Client: The target is an HTH araC/xylS-type domain-containing protein from Alphaproteobacteria.

Its sequence is: MVAYNFQAQFAPDVESGRKRQTIRRDGKRRHARPGEAVQLYTGMRTKGCRQLGTGICTTSTYCAIREDGITLGNHPKVNIAEFARADGFRDFDHMKQWFRETHGLPFTGRLIAWEPQSS

The starting minibinder is: QTPQEILEDFLDDVLASLEDDEGDDPEIEEALRRAAELAAAGRTEEAWRILEEAFPSDMVRNYRRAAREAQ

Folding the sequences together gives this model.
């Protein structure tokens, strides 16, 4: 199983099931693979840490975010505005600014998506 | 997966969290540092005890349960 932390601004969308994906840099910890359980938390490094939900990973693929757009591994053309909203942003400009400030652009990493589990 | 590996996964999942989600809580940071030392020494139950004392959370409890089930 793999656990993912979410900033407070994204937590309501994750908890409701409206946000079913995250974009993360590759690192020491491997990312979830299709069929693998994911656990979703907010405040992971705080005394207020709580579970937002669980899911089963459905997608784990290359993702690049550039000033001029988004590349997803083997996906066809991406509706950038809809993708940004699915990831919890107002639009691509909001998403792009957040990634620029948080990680720098261009960003490369993985798109991890899941099917929420009722529990 | 071993209890040691589950503890190491917990620590790595916490370390992978976004920095801007964190308050600067010295008690939690010390507990994480101490738990990492104990994990490297194979002292997994002591590590869980320190983590649960410093910041009992859904995540700590969920991972600790998984580690116990893997024994």
């Amino acid at each position: 199983m793999v656990a993912y932390n979410f900033q407070a601004q994204f937590a309501p969308d994750v908890e409701s099931g409206r946000k079913r994906q995250t974009i993360r840099r590759d690192g020491k910890r491997r990312h979830a693979r299709p069929g693998e359980a994911v656990q979703l938390y907010t405040g992971m490094r705080t005394k207020g840490c709580r579970q937002l939900g669980t899911g089963i990973c459905t997608t784990s693929t290359y993702c690049a975010i550039r000033e001029d757009g988004i590349t997803l591994g083997n996906h066809p053309k991406v509706n950038i505005a809809e993708f940004a909203r699915a990831d919890g942003f107002r639009d691509f400009d909001h998403m792009k600014q957040w990634f620029r400030e948080t990680h720098g652009l261009p960003f490369t990493g993985r798109l991890i998506a899941w099917e929420p589990q009722s529990s | 997966q071993t209890p040691q590996e589950i503890l190491e996964d917990f620590l790595d999942d916490v370390l992978a969290s976004l920095e801007d989600d964190e308050g600067d809580d010295p008690e939690i940071e010390e507990a994480l540092r101490r738990a990492a030392e104990l994990a490297a020494a194979g002292r997994t139950e002591e590590a869980w005890r320190i983590l649960e004392e410093a910041f009992p959370s859904d995540m700590v409890r969920n991972y600790r349960r998984a580690a116990r089930e893997a024994q």

Consultant: All structures and outcomes discussed here are computed predictions, plausible but not verified by measurement.

Client: What do the binder mutations D9->E and I28->D do?

Consultant: This mutant is far inferior by the score, so the starting design remains the incumbent. In helix 2, I28 lies against target R45, T46 and K47, whereas aspartate finds no lasting partner. In helix 1, position 9 switches its salt bridge from target R29 to R30, near target E36's like charge. The binder also shifts. Lost hydrophobic packing may matter, though the two effects cannot be separated.

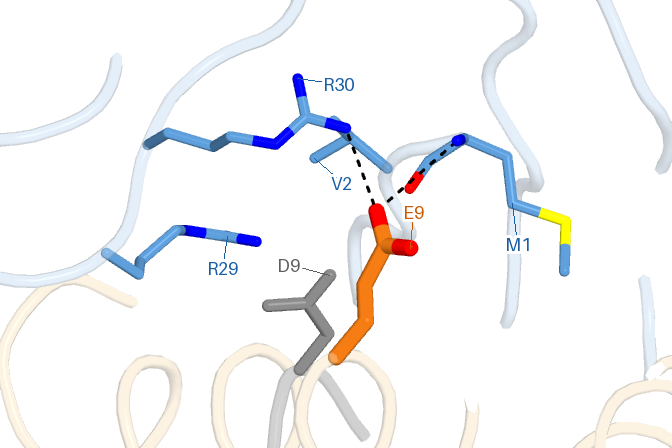
D9->E beside target R29 and R30, with the old side chain gray, the new one orange and target residues blue. Throughout, dashed lines are the polar contacts of just the one model drawn; some don't hold up in repeat predictions, and the text doesn't count them.

Client: What about G23->I with N62->L?

Consultant: The calculation disfavors them. N62, in helix 4, hydrogen-bonds to target Y41 and Q51; leucine cannot, and rests against target Q39 instead. Loop position 23 only grazes the target either way, so the missing hydrogen bonds are a plausible cause.

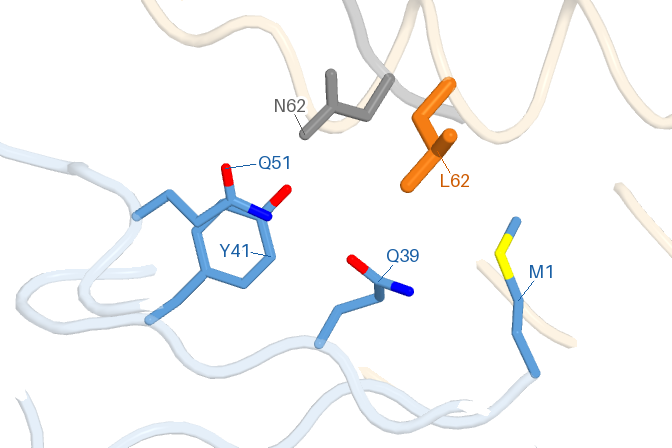
N62->L with target Q39, Y41 and Q51.

Client: And D9->L, S17->E and N62->D?

Consultant: Together they are expected to hurt. D62 preserves both hydrogen bonds, and E17, in helix 1, adds salt bridges to target R24 and R29. However, L9 cannot bridge to target R29, and binder D12 loses target K28 and R29. The new charge pairs apparently do not compensate.

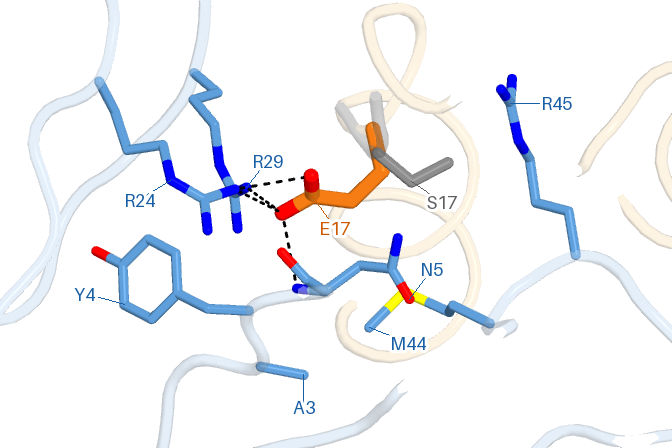
S17->E among target N5, R24, R29 and M44.

Client: How do E22->Q and M59->N fare?

Consultant: They are predicted to destabilize the complex greatly. M59, in helix 4, nestles against target Y41 and M44. Asparagine keeps only Y41, adding a backbone hydrogen bond to it. Loop position 22 stays marginal, which suggests that this patch prefers a longer, nonpolar side chain at 59.

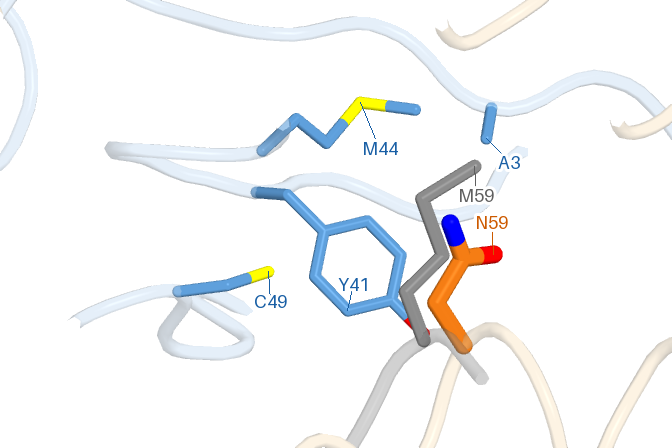
M59->N beside target Y41 and M44.

Client: What happens with D20->R, F55->L and D58->V?

Consultant: The score is essentially unchanged, and the incumbent stays. In helix 4, V58 trades a hydrogen bond to target Q51's backbone for packing against target Y41, C49 and R50. Loop residue 55 moves from target K47 to T46, and position 20, in helix 1, loses only a faint contact. Gains and losses may cancel.

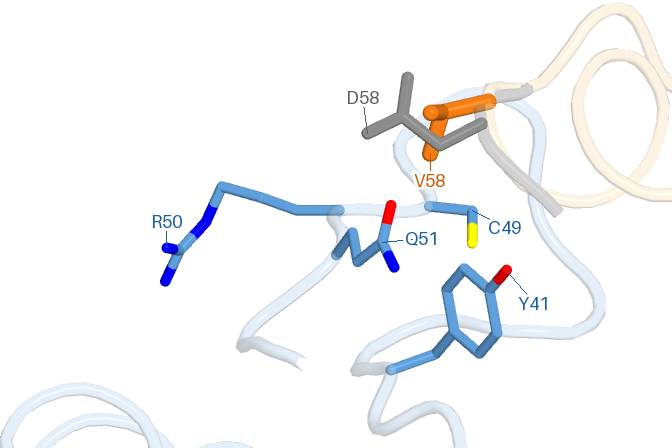
D58->V with target Y41, C49, R50 and Q51.

Client: And D20->R alongside D21->R and L32->E?

Consultant: That mutant is strongly disfavored by the calculation. E32, in helix 2, gains a salt bridge to target R45, but R21 brings a positive charge in the loop near that same arginine, and R20 has no stable partner. Repulsion could contribute, as could removing a leucine that may support the binder's fold.

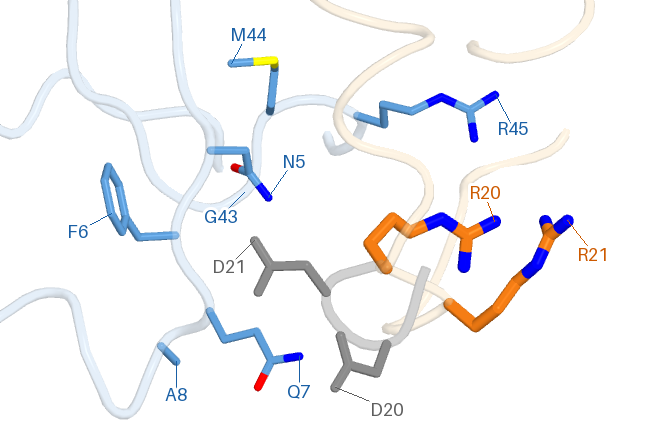
D20->R and D21->R near target N5, Q7 and R45.

Client: What of D12->E, D21->N and Y63->S?

Consultant: They are expected neither to help nor to hurt, and are not kept. In helix 1, E12 drops the salt bridge to target K28; in helix 4, S63 gives up packing against target M1 and A3. Position 21 had little contact to lose. The contacts do not explain why these losses are tolerated.

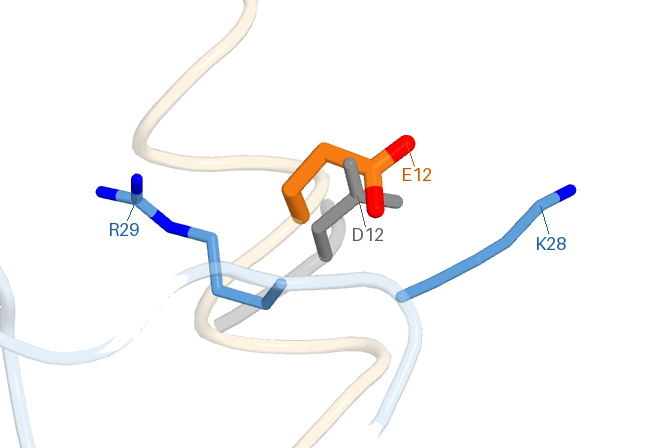
D12->E beside target K28 and R29.

Client: What does D24->S do alone?

Consultant: It is superior by the score and becomes the incumbent. This loop aspartate has no persistent target contact, while serine settles against target R45. Nearby, binder D25 forms a backbone-to-backbone hydrogen bond with that arginine, E22 bonds to target N5, and D20's backbone bonds to target Q7. Some packing is lost elsewhere, but a small neutral residue seems to seat this acidic loop better.

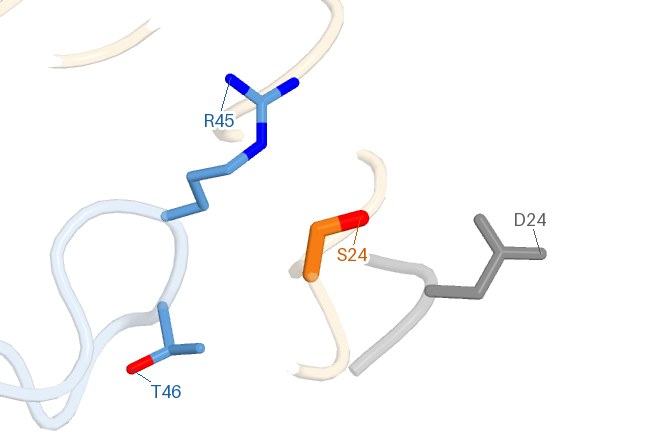
D24->S next to target R45 and T46.

Client: With S24 carried forward, what about D12->Q?

Consultant: The calculation is indifferent, so D12 stays. Glutamine still leans on target R29 but loses the packing and salt bridge with target K28, suggesting that this charge pair contributes little.

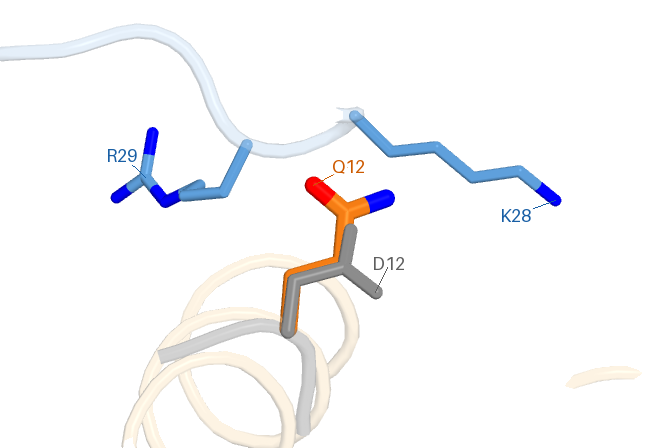
D12->Q with target K28 and R29.

Client: How about D13->W, D20->N and S57->F?

Consultant: They are predicted to destabilize the complex. W13, in helix 1, spreads onto target Y4, N5, Y41 and M44 but sacrifices the salt bridge to target R29. N20 loses aspartate's bonds to target N5, Q7 and R24, and loop residue F57 only skims target C49, where serine packed. Extra bulk seems a poor exchange for these polar interactions.

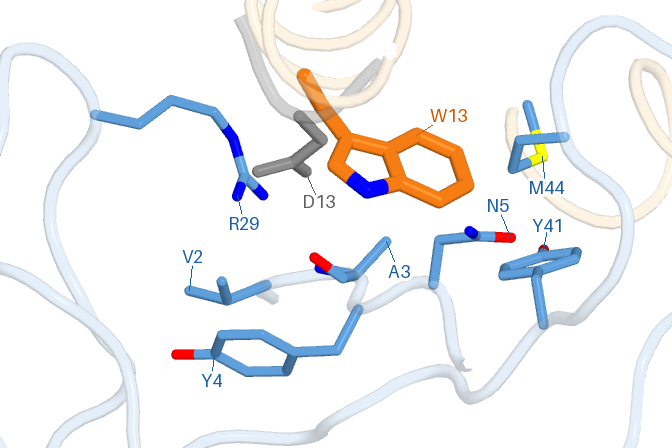
D13->W among target A3, Y4, N5, R29, Y41 and M44.

Client: And E22->I with S24->R?

Consultant: This mutant is inferior by the score. I22 lets go of target N5 and Q7, and binder D20 loses its hydrogen bonds to both. R24 still lies against target R45, but now pairs like charges. Either mutation could unsettle the loop.

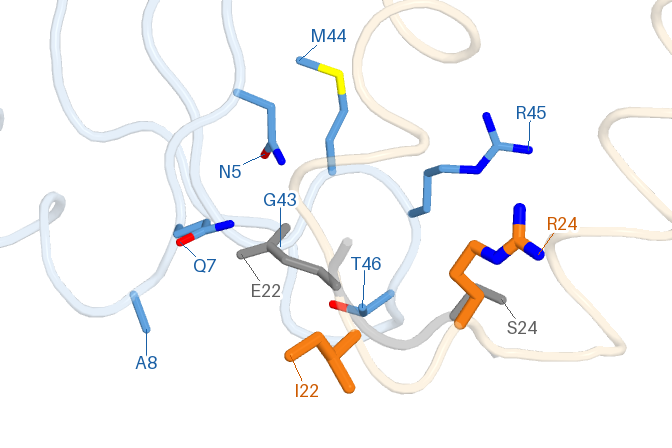
E22->I and S24->R near target N5, Q7 and R45.

Client: What comes of E19->Y and M59->Q?

Consultant: They are expected to hurt. Y19, in helix 1, gains packing against target R25 and H103, and Q59 retains target Y41 and M44, so the contacts offer no clear explanation. As with asparagine, a polar amide at 59 may suit that hydrophobic patch poorly.

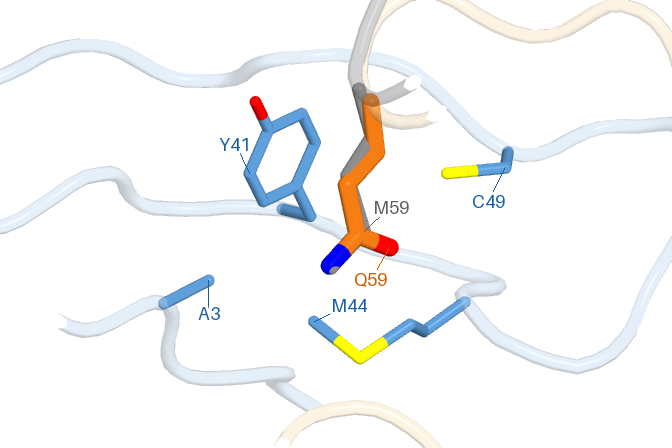
M59->Q beside target Y41 and M44.

Client: What about E22->W with L32->E?

Consultant: The pair is far inferior by the score. W22 covers target Q7, A8 and G43 but loses the hydrogen bond to target N5, as does binder D20. Binder N62 also loses its bond to target Y41. E32 again bridges to target R45; both mutants containing it fare very poorly, although neither isolates it.

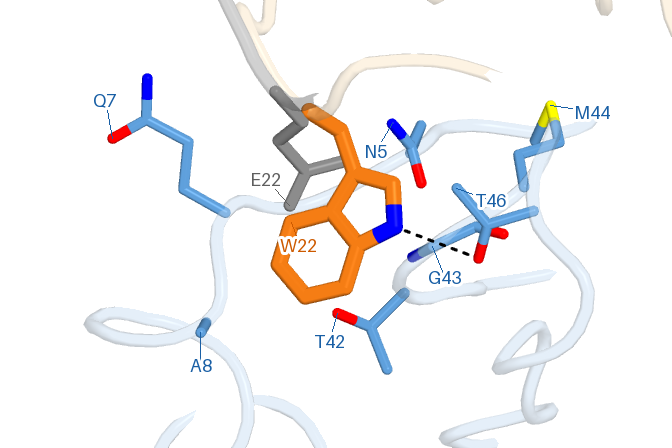
E22->W with target N5, Q7, A8 and G43.

Client: And D12->N with F55->Q?

Consultant: The calculation favors them, and both enter the incumbent. F55 merely brushes target M44, whereas glutamine hydrogen-bonds to the backbone of target M44 and T46. N12 keeps target R29 and releases K28, while binder S17 gains a hydrogen bond to target R45. Satisfying exposed backbone groups is a plausible benefit, but neither mutation is tested alone.

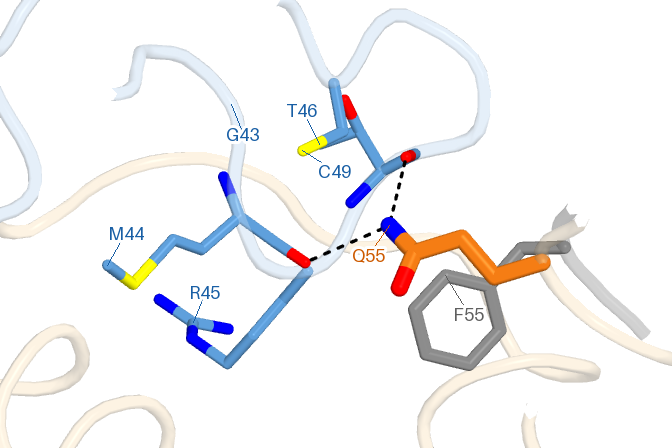
F55->Q beside target M44, R45 and T46.

Client: From there, what do D20->E and A66->W do?

Consultant: They are predicted to destabilize the complex. D20 hydrogen-bonds to target N5 and Q7 and bridges to target R24; glutamate hardly engages them, despite having the same charge. W66 adds packing against target M1. Side-chain length probably matters at position 20.

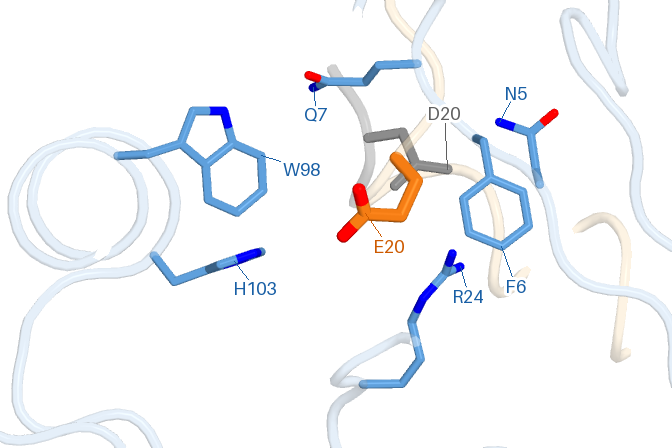
D20->E among target N5, Q7 and R24.

Client: How does L32->W fare?

Consultant: It is disfavored by the calculation. In this incumbent, leucine sits against target R45, while tryptophan makes no consistent target contact. Binder E19 also loses its salt bridge to target R25, and N62 its bond to target Y41. The large ring may disturb how the helices sit.

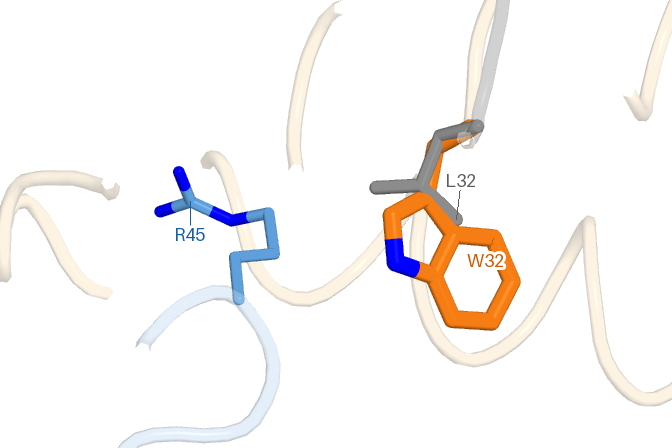
L32->W near target R45.

Client: What about S17->L, S24->Y and Y63->W?

Consultant: The combination is expected to hurt. L17 and Y24 both touch target R45, but serine 17's hydrogen bonds to it disappear. W63 exchanges a bond to target A3's backbone for one to target Y41. Binder D20 and E22 also lose their bonds to target N5, perhaps because larger side chains crowd the loop.

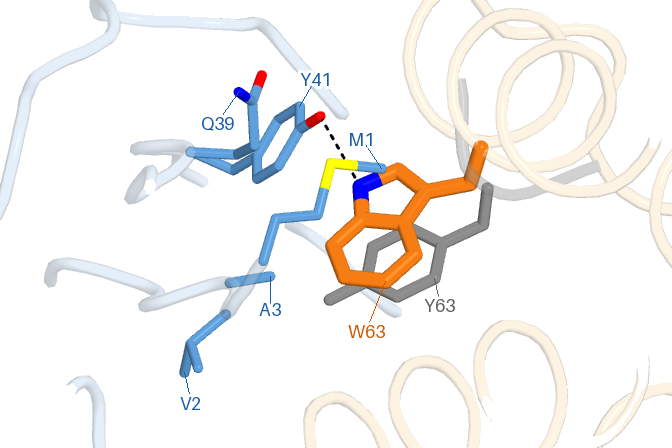
Y63->W with target M1, V2, A3 and Y41.

Client: And L18->R by itself?

Consultant: It is about level by the score, so the incumbent stands. Both residues pack against target R45 from helix 1. Arginine's long hydrocarbon stem may stand in for leucine, with little apparent cost from the neighboring like charge.

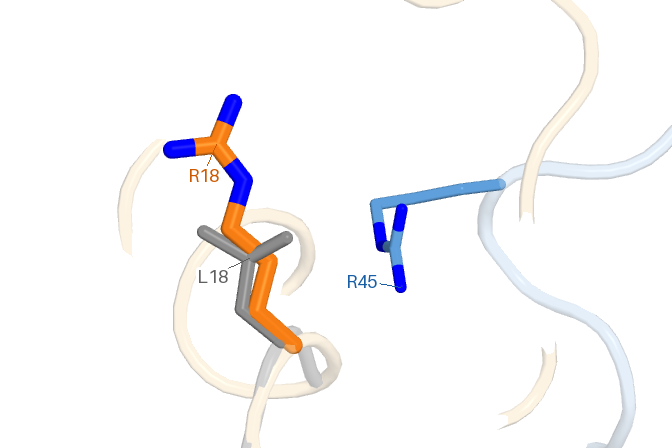
L18->R next to target R45.

Client: What if D13->E, L18->R and E22->P come together?

Consultant: They are predicted to stabilize the complex, and all are kept. E13 preserves the bond to target A3's backbone and the bridge to target R29, adding packing against target V2 and R29. R18 still rests on target R45. P22 and binder D20 lose their bonds to target N5, but binder D21 takes over, and D20 trades target R24 for packing against W98. Since L18->R alone is neutral, glutamate's reach or proline's rigidity may be responsible, though neither is isolated.

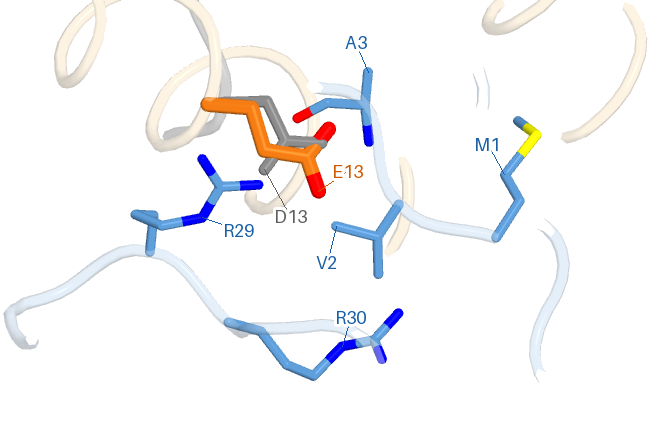
D13->E beside target V2, A3 and R29.

Client: Which design is best overall?

Consultant: This incumbent, which is far superior to the start by the score. It carries D12->N, D13->E, L18->R, E22->P, D24->S and F55->Q, and its interface is predicted with confidence.

Its sequence is: QTPQEILEDFLNEVLASREDDPGSDPEIEEALRRAAELAAAGRTEEAWRILEEAQPSDMVRNYRRAAREAQ

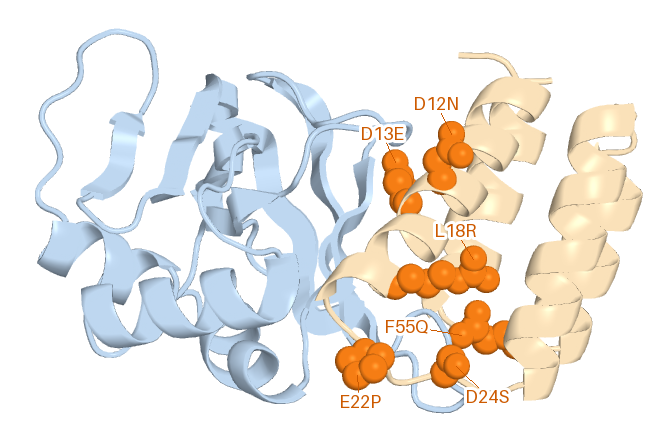
The final complex, with the target pale blue, the binder pale orange and side chains that differ from the start as orange spheres.

Client: What does this target want from a binder?

Consultant: The predictions favor a binder that wraps the target's M44 to K47 loop, especially R45. On the binder, that means small serines at 17 and 24, aliphatic packing from V14 and I28, a salt bridge from E29, and backbone hydrogen bonds from the intervening loop. Glutamine at 55 reaches the target's backbone there. Only D24->S shows its benefit in isolation.

Elsewhere, they favor acidic residues at binder 9 and 13 facing target R30 and R29, aspartates at 20 and 21 near target N5 and Q7, methionine at 59 against target Y41 and M44, and a hydrogen-bonding residue at 62 for target Y41 and Q51. Binder positions 12, 18 and 58 appear more tolerant.

Mostly on evidence from combined mutations, the predictions argue against polar amides at binder 59, aspartate at 28, glutamate or tryptophan at 32, arginine at 21 and bulky residues at 24. Although this target surface is rich in positive charge, an added salt bridge or aromatic contact often fails to offset disturbed packing and hydrogen bonds.